# Nanobody design against ribosome-binding factor A from Oenococcus oeni

Target sequence: MPKHAKSARLLRVEGTIQREISEILVKEVSDPRLKDVTITGIDMTPDFSIAYVYWTIYSDLASSGEKADAGLQAAKGLIKRQLARKMTTFKIPDLIFKRDTAIEYGDHIEQLIAKLNHESK

Starting nanobody, numbered sequentially along the chain: QVQLVESGGGLVQAGGSLRLSCAASGFTDFINIMAWFRRAPGKEREFVAAIVLVHGRTYYADSVKGRFTISRDHAKNTVSLQMNSLRPEDTAVYYCAAIRINYNGRDGGSEEVYWGQGTRVTVSA

This is the structural model for those sequences.
Amino acid sequence: MPKHAKSARLLRVEGTIQREISEILVKEVSDPRLKDVTITGIDMTPDFSIAYVYWTIYSDLASSGEKADAGLQAAKGLIKRQLARKMTTFKIPDLIFKRDTAIEYGDHIEQLIAKLNHESK
Amino acid sequence: QVQLVESGGGLVQAGGSLRLSCAASGFTDFINIMAWFRRAPGKEREFVAAIVLVHGRTYYADSVKGRFTISRDHAKNTVSLQMNSLRPEDTAVYYCAAIRINYNGRDGGSEEVYWGQGTRVTVSA
Repeated sequence: MPKHAKSARLLRVEGTIQREISEILVKEVSDPRLKDVTITGIDMTPDFSIAYVYWTIYSDLASSGEKADAGLQAAKGLIKRQLARKMTTFKIPDLIFKRDTAIEYGDHIEQLIAKLNHESK
Repeated sequence: QVQLVESGGGLVQAGGSLRLSCAASGFTDFINIMAWFRRAPGKEREFVAAIVLVHGRTYYADSVKGRFTISRDHAKNTVSLQMNSLRPEDTAVYYCAAIRINYNGRDGGSEEVYWGQGTRVTVSA
């Protein structure tokens, strides 16, 4: 199963990309639709060609998610250019933004907690 | 890899307080949830408290609600558990856990869990 097979280098690059995109959203992007967006994780392909960028928005308004999705698509080029300036040692991956609905819903968190409860047998 | 080190355990009288800390190091940027679990002598591991790092929402076991508070400190990369009004039944080894959720979507429930070594809490009557 690939869920624990990621190399240390891949995990380090994912963490770096997450930190840098988060900073770019705060410091370089002025789109109001992205004000409350938080990057929750990066899942990168092993060849470093694609980064799936998971995000959430701390707002219960249904339209906020759709607006944030549109804003992220509009800002993609800027985000990639800023990453290229900061990460000069390799080719910047394509970014695919995916909304993180699993972490937003309490039922998922409670199911995860229940799974871990008693797991040691 | 993520390394977790718990501290703050010890011996305390019933009704007293302790504050546990969990220091995380390594590649912590991808961690979604920090949690505390405990194992009392002769019992199975049980959930105590969790915090979802992206928005700070907290979850508590019914047995500790109103007495325990989980919190985080971004600047020190730590998660803490304030334990008030302690009871003898709170006696256990307390474990910090860091949880990364697999975001590929297709597997739904894939996760990686990193555990600390534990810190002992003893509450005397």

All structures and binding outcomes here are computed predictions, and experiments might show something different.

## CDR2 and CDR1 against the target's helices

Round 1 makes Ala50→Met in CDR2 of the starting nanobody, and predicted binding is essentially unchanged. Alanine only grazes target Ile113, whereas the longer methionine lies against both Ile109 and Ile113 of that helix. Binder Phe37 also picks up a contact with target Asn117. The added contacts bring no clear benefit, so the starting design remains the current lead.

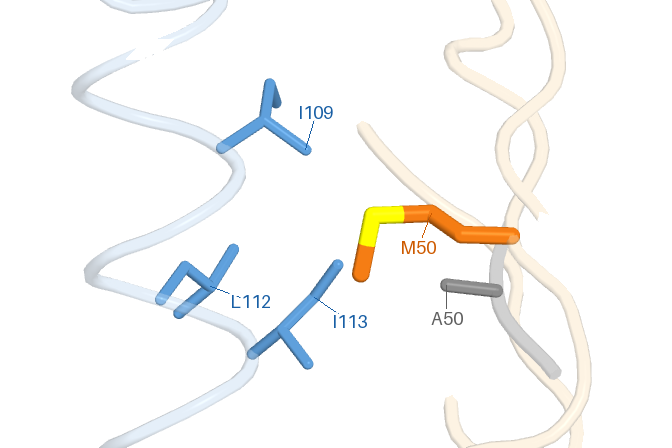
Ala50→Met near target Ile109, Leu112 and Ile113, with the old side chain in gray, the new one in orange and target residues in blue. These views use one predicted model apiece and draw its polar contacts as dashes; the text follows the consensus of the predictions, so the two can differ.

In round 2, Asp29→Ile in CDR1 leaves predicted affinity about level. Both side chains rest on target Gly15, but isoleucine cannot keep the aspartate's salt bridge to target Arg19. Binder Phe30 meanwhile gains contact with target Glu14. Either the salt bridge contributes little or the new packing offsets its loss. The mutation is not kept.

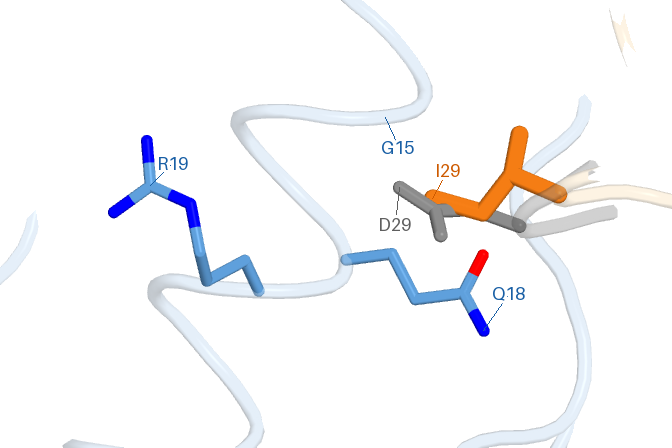
Asp29→Ile beside target Gly15, Gln18 and Arg19.

## CDR3 and the neighboring loops across helices and strands

Round 3 tries Glu112→Tyr in CDR3, and predicted binding is improved. The glutamate has no lasting partner, while the tyrosine reaches target Leu11, plausibly giving that hydrophobic side chain a ring to lie against. Hydrogen bonds also appear from binder His55 to the backbone of target Ile103 and from binder Tyr103 to target Thr40. This variant becomes the current lead.

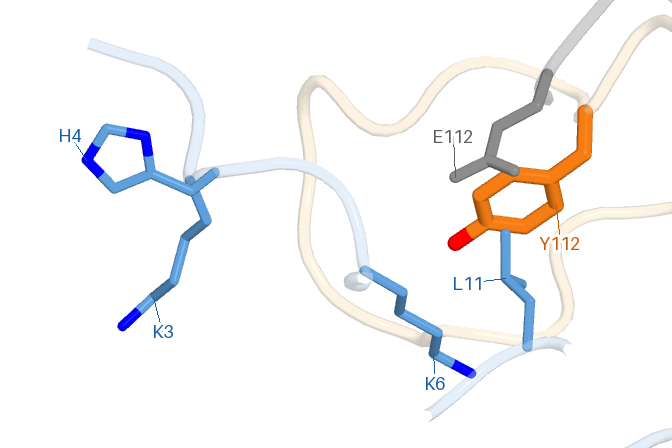
Glu112→Tyr with target Lys3, His4, Lys6 and Leu11.

Round 4 combines Phe27→Gln in CDR1 with Arg100→Tyr and Arg106→Asp in CDR3. Predicted affinity falls sharply, and the nanobody can no longer be placed reliably on the target. In the current lead, Phe27 leans on target Arg12 and Arg100 forms a salt bridge with target Glu14, while Arg106 has no persistent contact. Losing the ring or the charge pair could explain the result, but the three effects cannot be separated. All are discarded.

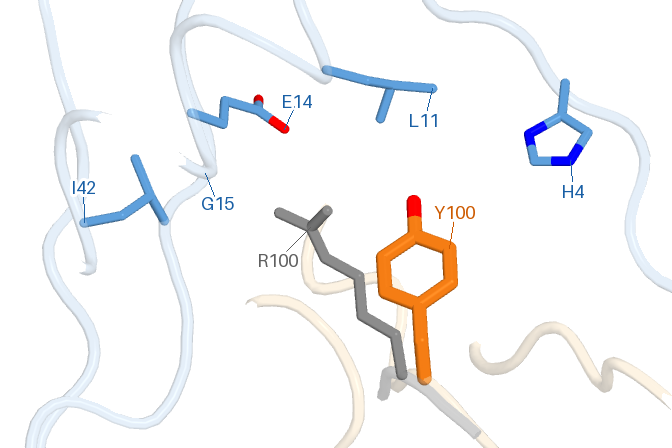
Arg100→Tyr with target His4, Leu11, Glu14, Gly15 and Ile42.

Tyr103→Arg, the CDR3 mutation of round 5, is computed to be favorable. The tyrosine lies across target Thr40, Gly41, Tyr54 and Asp100, with hydrogen bonds that include Thr40 and Asp100. Arginine still rests on Tyr54, bonds to the Thr40 backbone and forms a salt bridge with Asp100. Binder Asn32 also gains contact with target Ile103. A long, positive side chain probably suits this site because it can both lie along the aromatic ring and pair with the acid. Arg103 joins Tyr112 in the current lead.

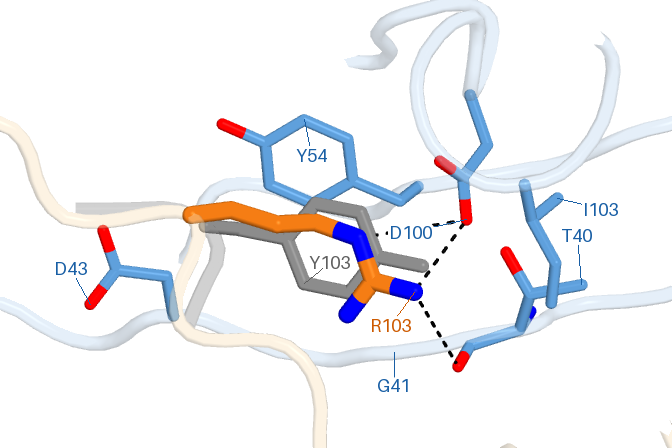
Tyr103→Arg among target Thr40, Gly41, Tyr54 and Asp100.

With Ser110→Val in CDR3, round 6 reduces predicted binding. Serine only brushes target Lys115 and Glu119, whereas valine settles on target Leu112 and Leu116. Binder residues 29, 30 and 112 gain contacts too, but binder Asn32 and Val54 lose target Ile103, and binder Ile33 loses target Leu112. The local hydrophobic gain may come at the cost of the fit elsewhere. Ser110 stays.

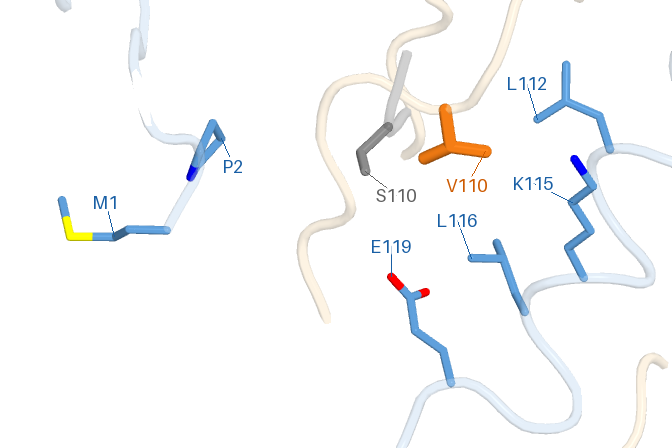
Ser110→Val near target Leu112, Lys115, Leu116 and Glu119.

Round 7 introduces Asp107→Gly in CDR3, with no appreciable change in predicted binding. The aspartate makes only glancing contact with target Pro2, Lys3 and His4, and glycine has no stable partner. Binder Asn104 also loses its contact with target Asp43. These interactions seem to matter little in the current lead, which keeps Asp107.

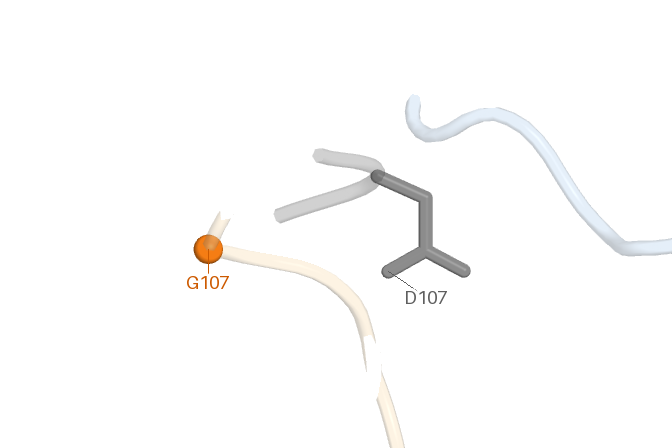
Asp107→Gly, with the old binder laid onto the new pose and no target residue close enough to draw.

Round 8 joins His55→Asp in CDR2 to the reversions Arg103→Tyr and Tyr112→Glu, and predicted binding is greatly reduced. His55 contacts target Tyr58 and bonds to the backbone of target Ile103, while aspartate does neither. Tyr103 trades the salt bridge to target Asp100 for a hydrogen bond, and Glu112 finds no partner. Binder Ile33, Val52 and Val54 also lose hydrophobic contacts. Undoing two favorable mutations probably accounts for part of the drop, which leaves the cost of Asp55 unknown. The current lead stands.

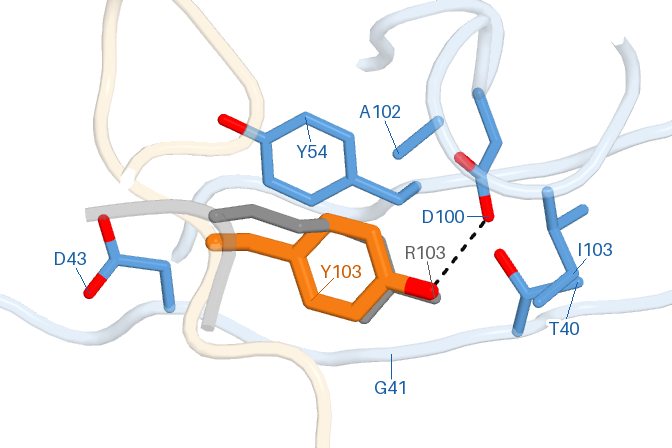
Arg103→Tyr among target Thr40, Gly41, Tyr54 and Asp100.

In round 9, Tyr59→Arg in CDR2 and Tyr112→Arg in CDR3 are together computed to be strongly unfavorable. Tyr59 covers target Ile109, Glu110 and Ile113. Its replacement forms a salt bridge with Glu110 but leaves both isoleucines. Arg112 only skims target Lys6 and Leu11, and binder Ile33 and Asn104 lose contacts. The new charge pair may be a poor substitute for aromatic packing, although neither mutation is tested alone. Both tyrosines are retained.

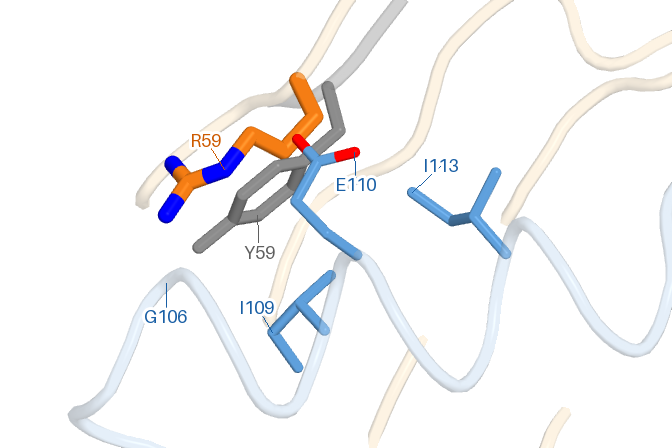
Tyr59→Arg against target Gly106, Ile109, Glu110 and Ile113.

Round 10 makes the single CDR3 mutation Arg100→Asn. Predicted affinity falls steeply, and no dependable binding pose emerges. Although it sits near the like charge of target Lys6, the arginine forms a salt bridge with target Glu14 and a hydrogen bond to the backbone of target Ile42. Asparagine is shorter and neutral, so it probably cannot span these partners. This points to Arg100 as an anchor, consistent with round 4, and it stays in place.

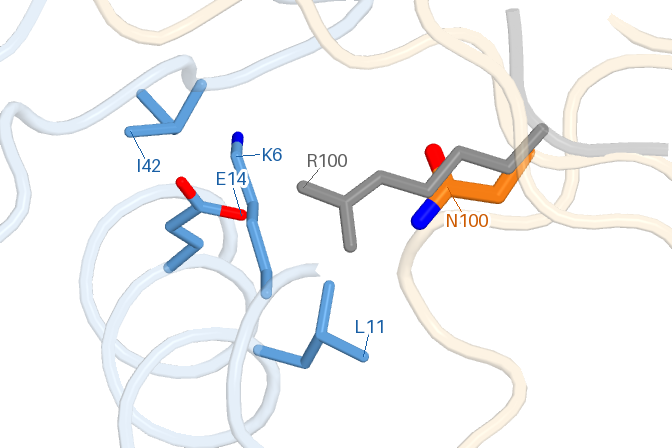
Arg100→Asn, with the variant laid onto the earlier design's pose, near target Lys6, Leu11, Glu14 and Ile42.

## CDR3 around target Asp43

Round 11 applies Arg103→Glu, Asn104→Arg and Asp107→Asn. The set is computed to be highly unfavorable, with no trustworthy model of the complex. In the current lead, Arg103 pairs with target Asp100, Asn104 rests on target Asp43, and Asp107 lightly meets the target's N-terminal segment. A glutamate facing Asp100 would be expected to repel it, but the other two mutations may share the responsibility. None is carried forward.

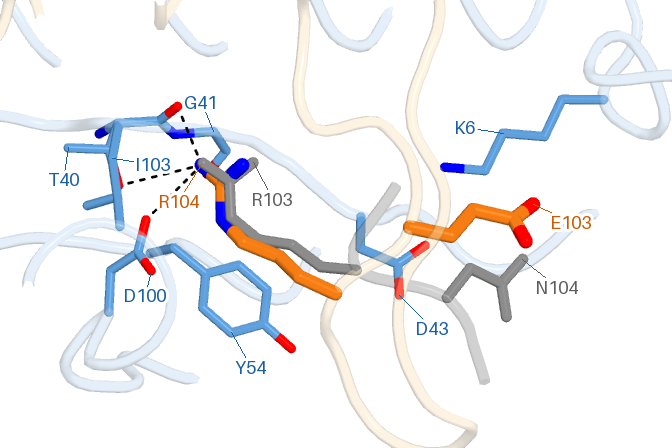
Arg103→Glu and Asn104→Arg with target Thr40, Asp43, Tyr54 and Asp100.

After Arg106→Gly in round 12, predicted binding is about the same. The arginine's salt bridge to target Asp43 disappears, glycine makes no lasting contact, and binder Asp107 gains packing against target Lys3. Unlike Arg100, this arginine appears dispensable, so a modelled salt bridge does not by itself identify an anchor. The current lead keeps Arg106.

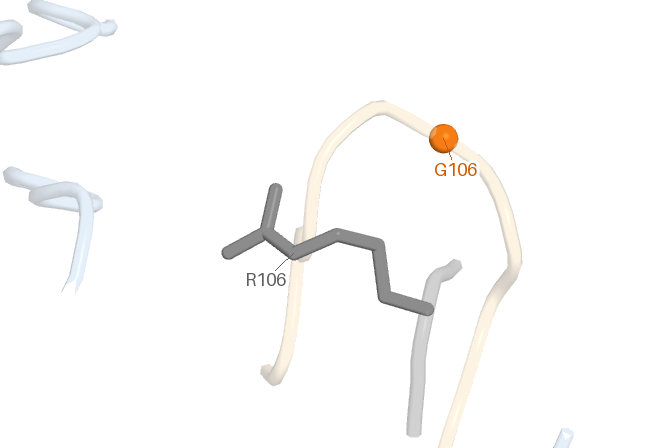
Arg106→Gly, with the old binder laid onto the new pose and no target residue near enough to show.

Round 13 pairs Asn104→Ser with Gly105→Pro, and predicted affinity rises. The asparagine's packing against target Asp43 gives way to light serine contacts with target Lys6 and Asp43. Proline just reaches Asp43, where glycine had no regular partner, and binder Tyr112 gains contact with target Pro2. These small shifts do not clearly explain the gain. Proline may stiffen the loop in a useful shape, but its effect cannot be separated from that of the serine. Both enter the current lead.

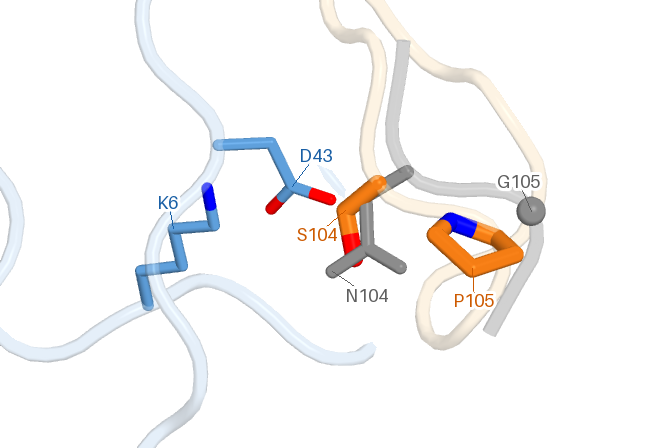
Asn104→Ser and Gly105→Pro beside target Lys6 and Asp43.

## CDR contacts along the target's N-terminal and C-terminal helices

Round 14 tests Ile99→Tyr in CDR3, and predicted binding is reduced by a wide margin. Isoleucine sits against target Leu112 and Leu116, while tyrosine keeps only Leu116. Binder Ser110 and Tyr112 both lose target Pro2, and a salt bridge gained between binder Glu111 and target Lys115 does not compensate. The larger ring with its polar tip probably fits these leucines less well than a compact aliphatic group. Ile99 is retained.

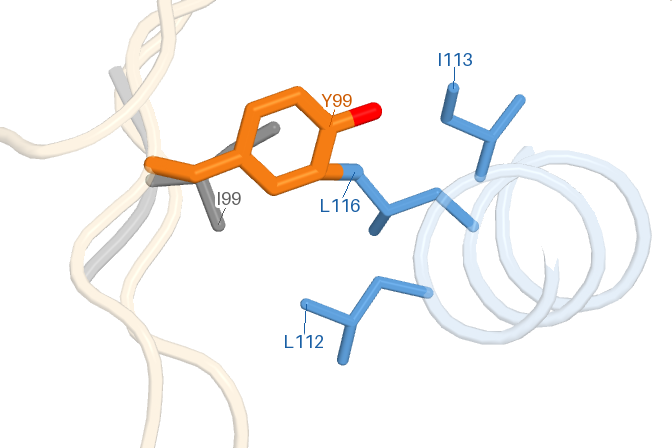
Ile99→Tyr against target Leu112, Ile113 and Leu116.

Phe30→Val in CDR1 improves predicted binding in round 15. Both side chains only graze target Gly15 and Gln18, so the local contacts offer no explanation. Elsewhere, binder Arg100 now lies against target Leu11 and bonds to its backbone. The smaller residue may help indirectly by letting that arginine settle more closely. Val30 is carried into the current lead.

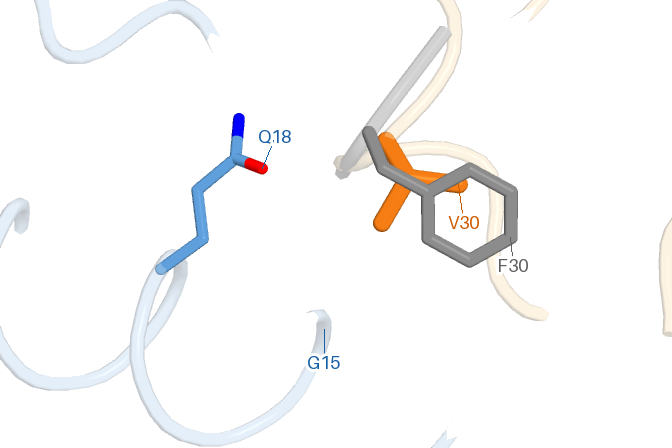
Phe30→Val near target Gly15 and Gln18.

Round 16 makes Asp29→Phe in CDR1, and predicted affinity holds roughly steady. Phenylalanine replaces the salt bridge to target Arg19 with packing against target Gly15 and Arg19, while the hydrogen bond from its backbone to target Gln18 persists. Together with round 2, this suggests that the position accepts either an acidic or a hydrophobic side chain. Asp29 stays.

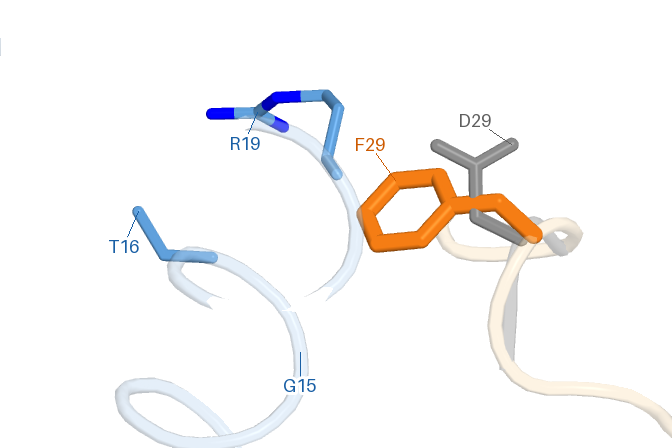
Asp29→Phe beside target Gly15, Thr16 and Arg19.

In round 17, Tyr112→Phe in CDR3 is computed to be about neutral. Removing the hydroxyl costs a hydrogen bond to the backbone of target Lys6, but the ring remains on target Leu11, and binder Asp107 gains contact with target Ala5. The ring therefore seems to matter more than the hydroxyl, in keeping with round 3. The current lead retains tyrosine.

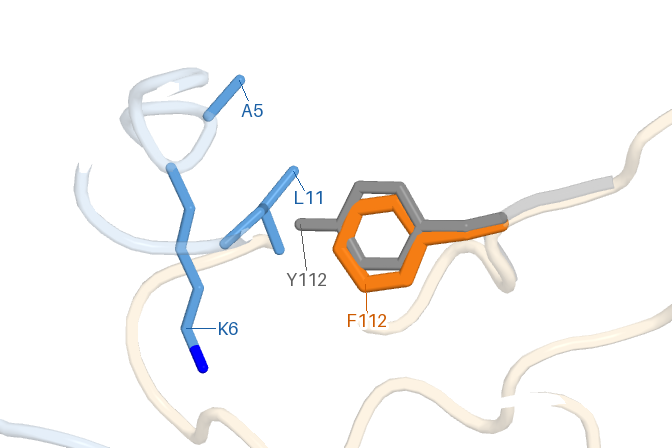
Tyr112→Phe with target Ala5, Lys6 and Leu11.

Round 18 brings together Ile33→Leu in CDR1, His55→Phe in CDR2 and Glu111→Ala in CDR3, and predicted affinity rises. Leu33 keeps contact with target Ile109 but gives up target Leu112. Phe55 exchanges the histidine's hydrogen bond to the target backbone for broad packing across target Thr56, Tyr58, Ile103 and Glu104. Ala111 loses the glutamate's contact with target Leu112 and makes a main-chain hydrogen bond with target Met1.

Binder Arg106 also moves from target Asp43 to target His4, away from the like charge of Lys6, while binder Asn102 and Phe37 reach target Pro2 and Ser120, respectively. Wider aromatic packing and a closer fit to the N-terminal segment are both plausible causes, and no single mutation can be credited. All three are kept.

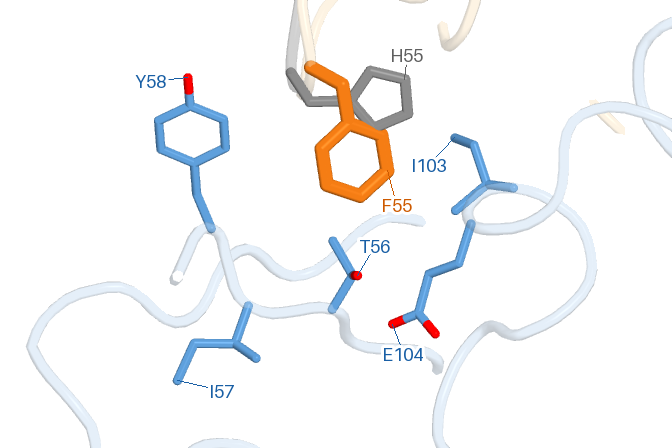
His55→Phe among target Thr56, Ile57, Tyr58, Ile103 and Glu104.

## The whole interface

The best design is the one from round 18, with predicted binding greatly improved over the start and a confidently modelled interface. It carries Phe30→Val, Ile33→Leu, His55→Phe, Tyr103→Arg, Asn104→Ser, Gly105→Pro, Glu111→Ala and Glu112→Tyr.

Final sequence: QVQLVESGGGLVQAGGSLRLSCAASGFTDVINLMAWFRRAPGKEREFVAAIVLVFGRTYYADSVKGRFTISRDHAKNTVSLQMNSLRPEDTAVYYCAAIRINRSPRDGGSAYVYWGQGTRVTVSA

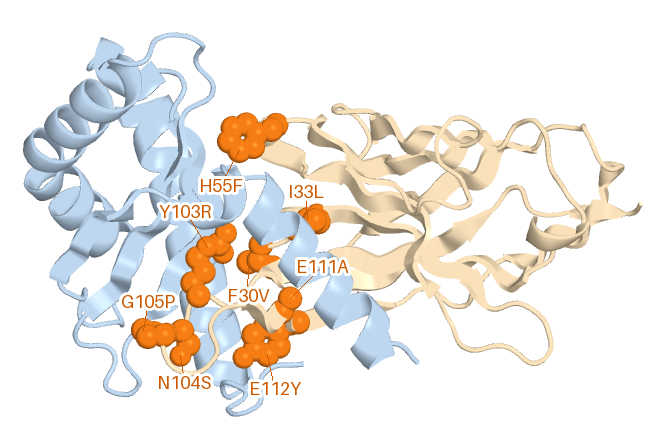
The final complex, with the target in pale blue, the binder in pale orange and side chains that differ from the start as orange spheres.

The predictions favor long, positive side chains at two CDR3 positions: Arg100 facing target Glu14, and Arg103 lying on target Tyr54 while pairing with target Asp100. They also favor an aromatic ring at binder position 112 near target Leu11, where tyrosine and phenylalanine do about equally well.

Along the target helix bearing Ile109, Leu112, Ile113 and Leu116, the predictions favor hydrophobic cover, with a compact aliphatic residue at binder position 99 and probably an aromatic one at 59. Framework Phe37 and Phe47 extend that cover in the model, though neither is mutated. Valine is preferred to phenylalanine at binder position 30. Ser104 with Pro105, and Phe55 with Leu33 and Ala111, are supported only as groups, while binder positions 29, 50, 106 and 107 tolerate the substitutions tried.

The predictions argue against replacing Arg100, putting tyrosine at binder position 99 or putting valine at 110. Less directly, from combined mutations, they discourage acids at binder positions 55 and 103 and arginines in place of the rings at 59 and 112. A new salt bridge or hydrophobic contact is not expected to be enough on its own, and has to be weighed against the packing lost elsewhere on this target.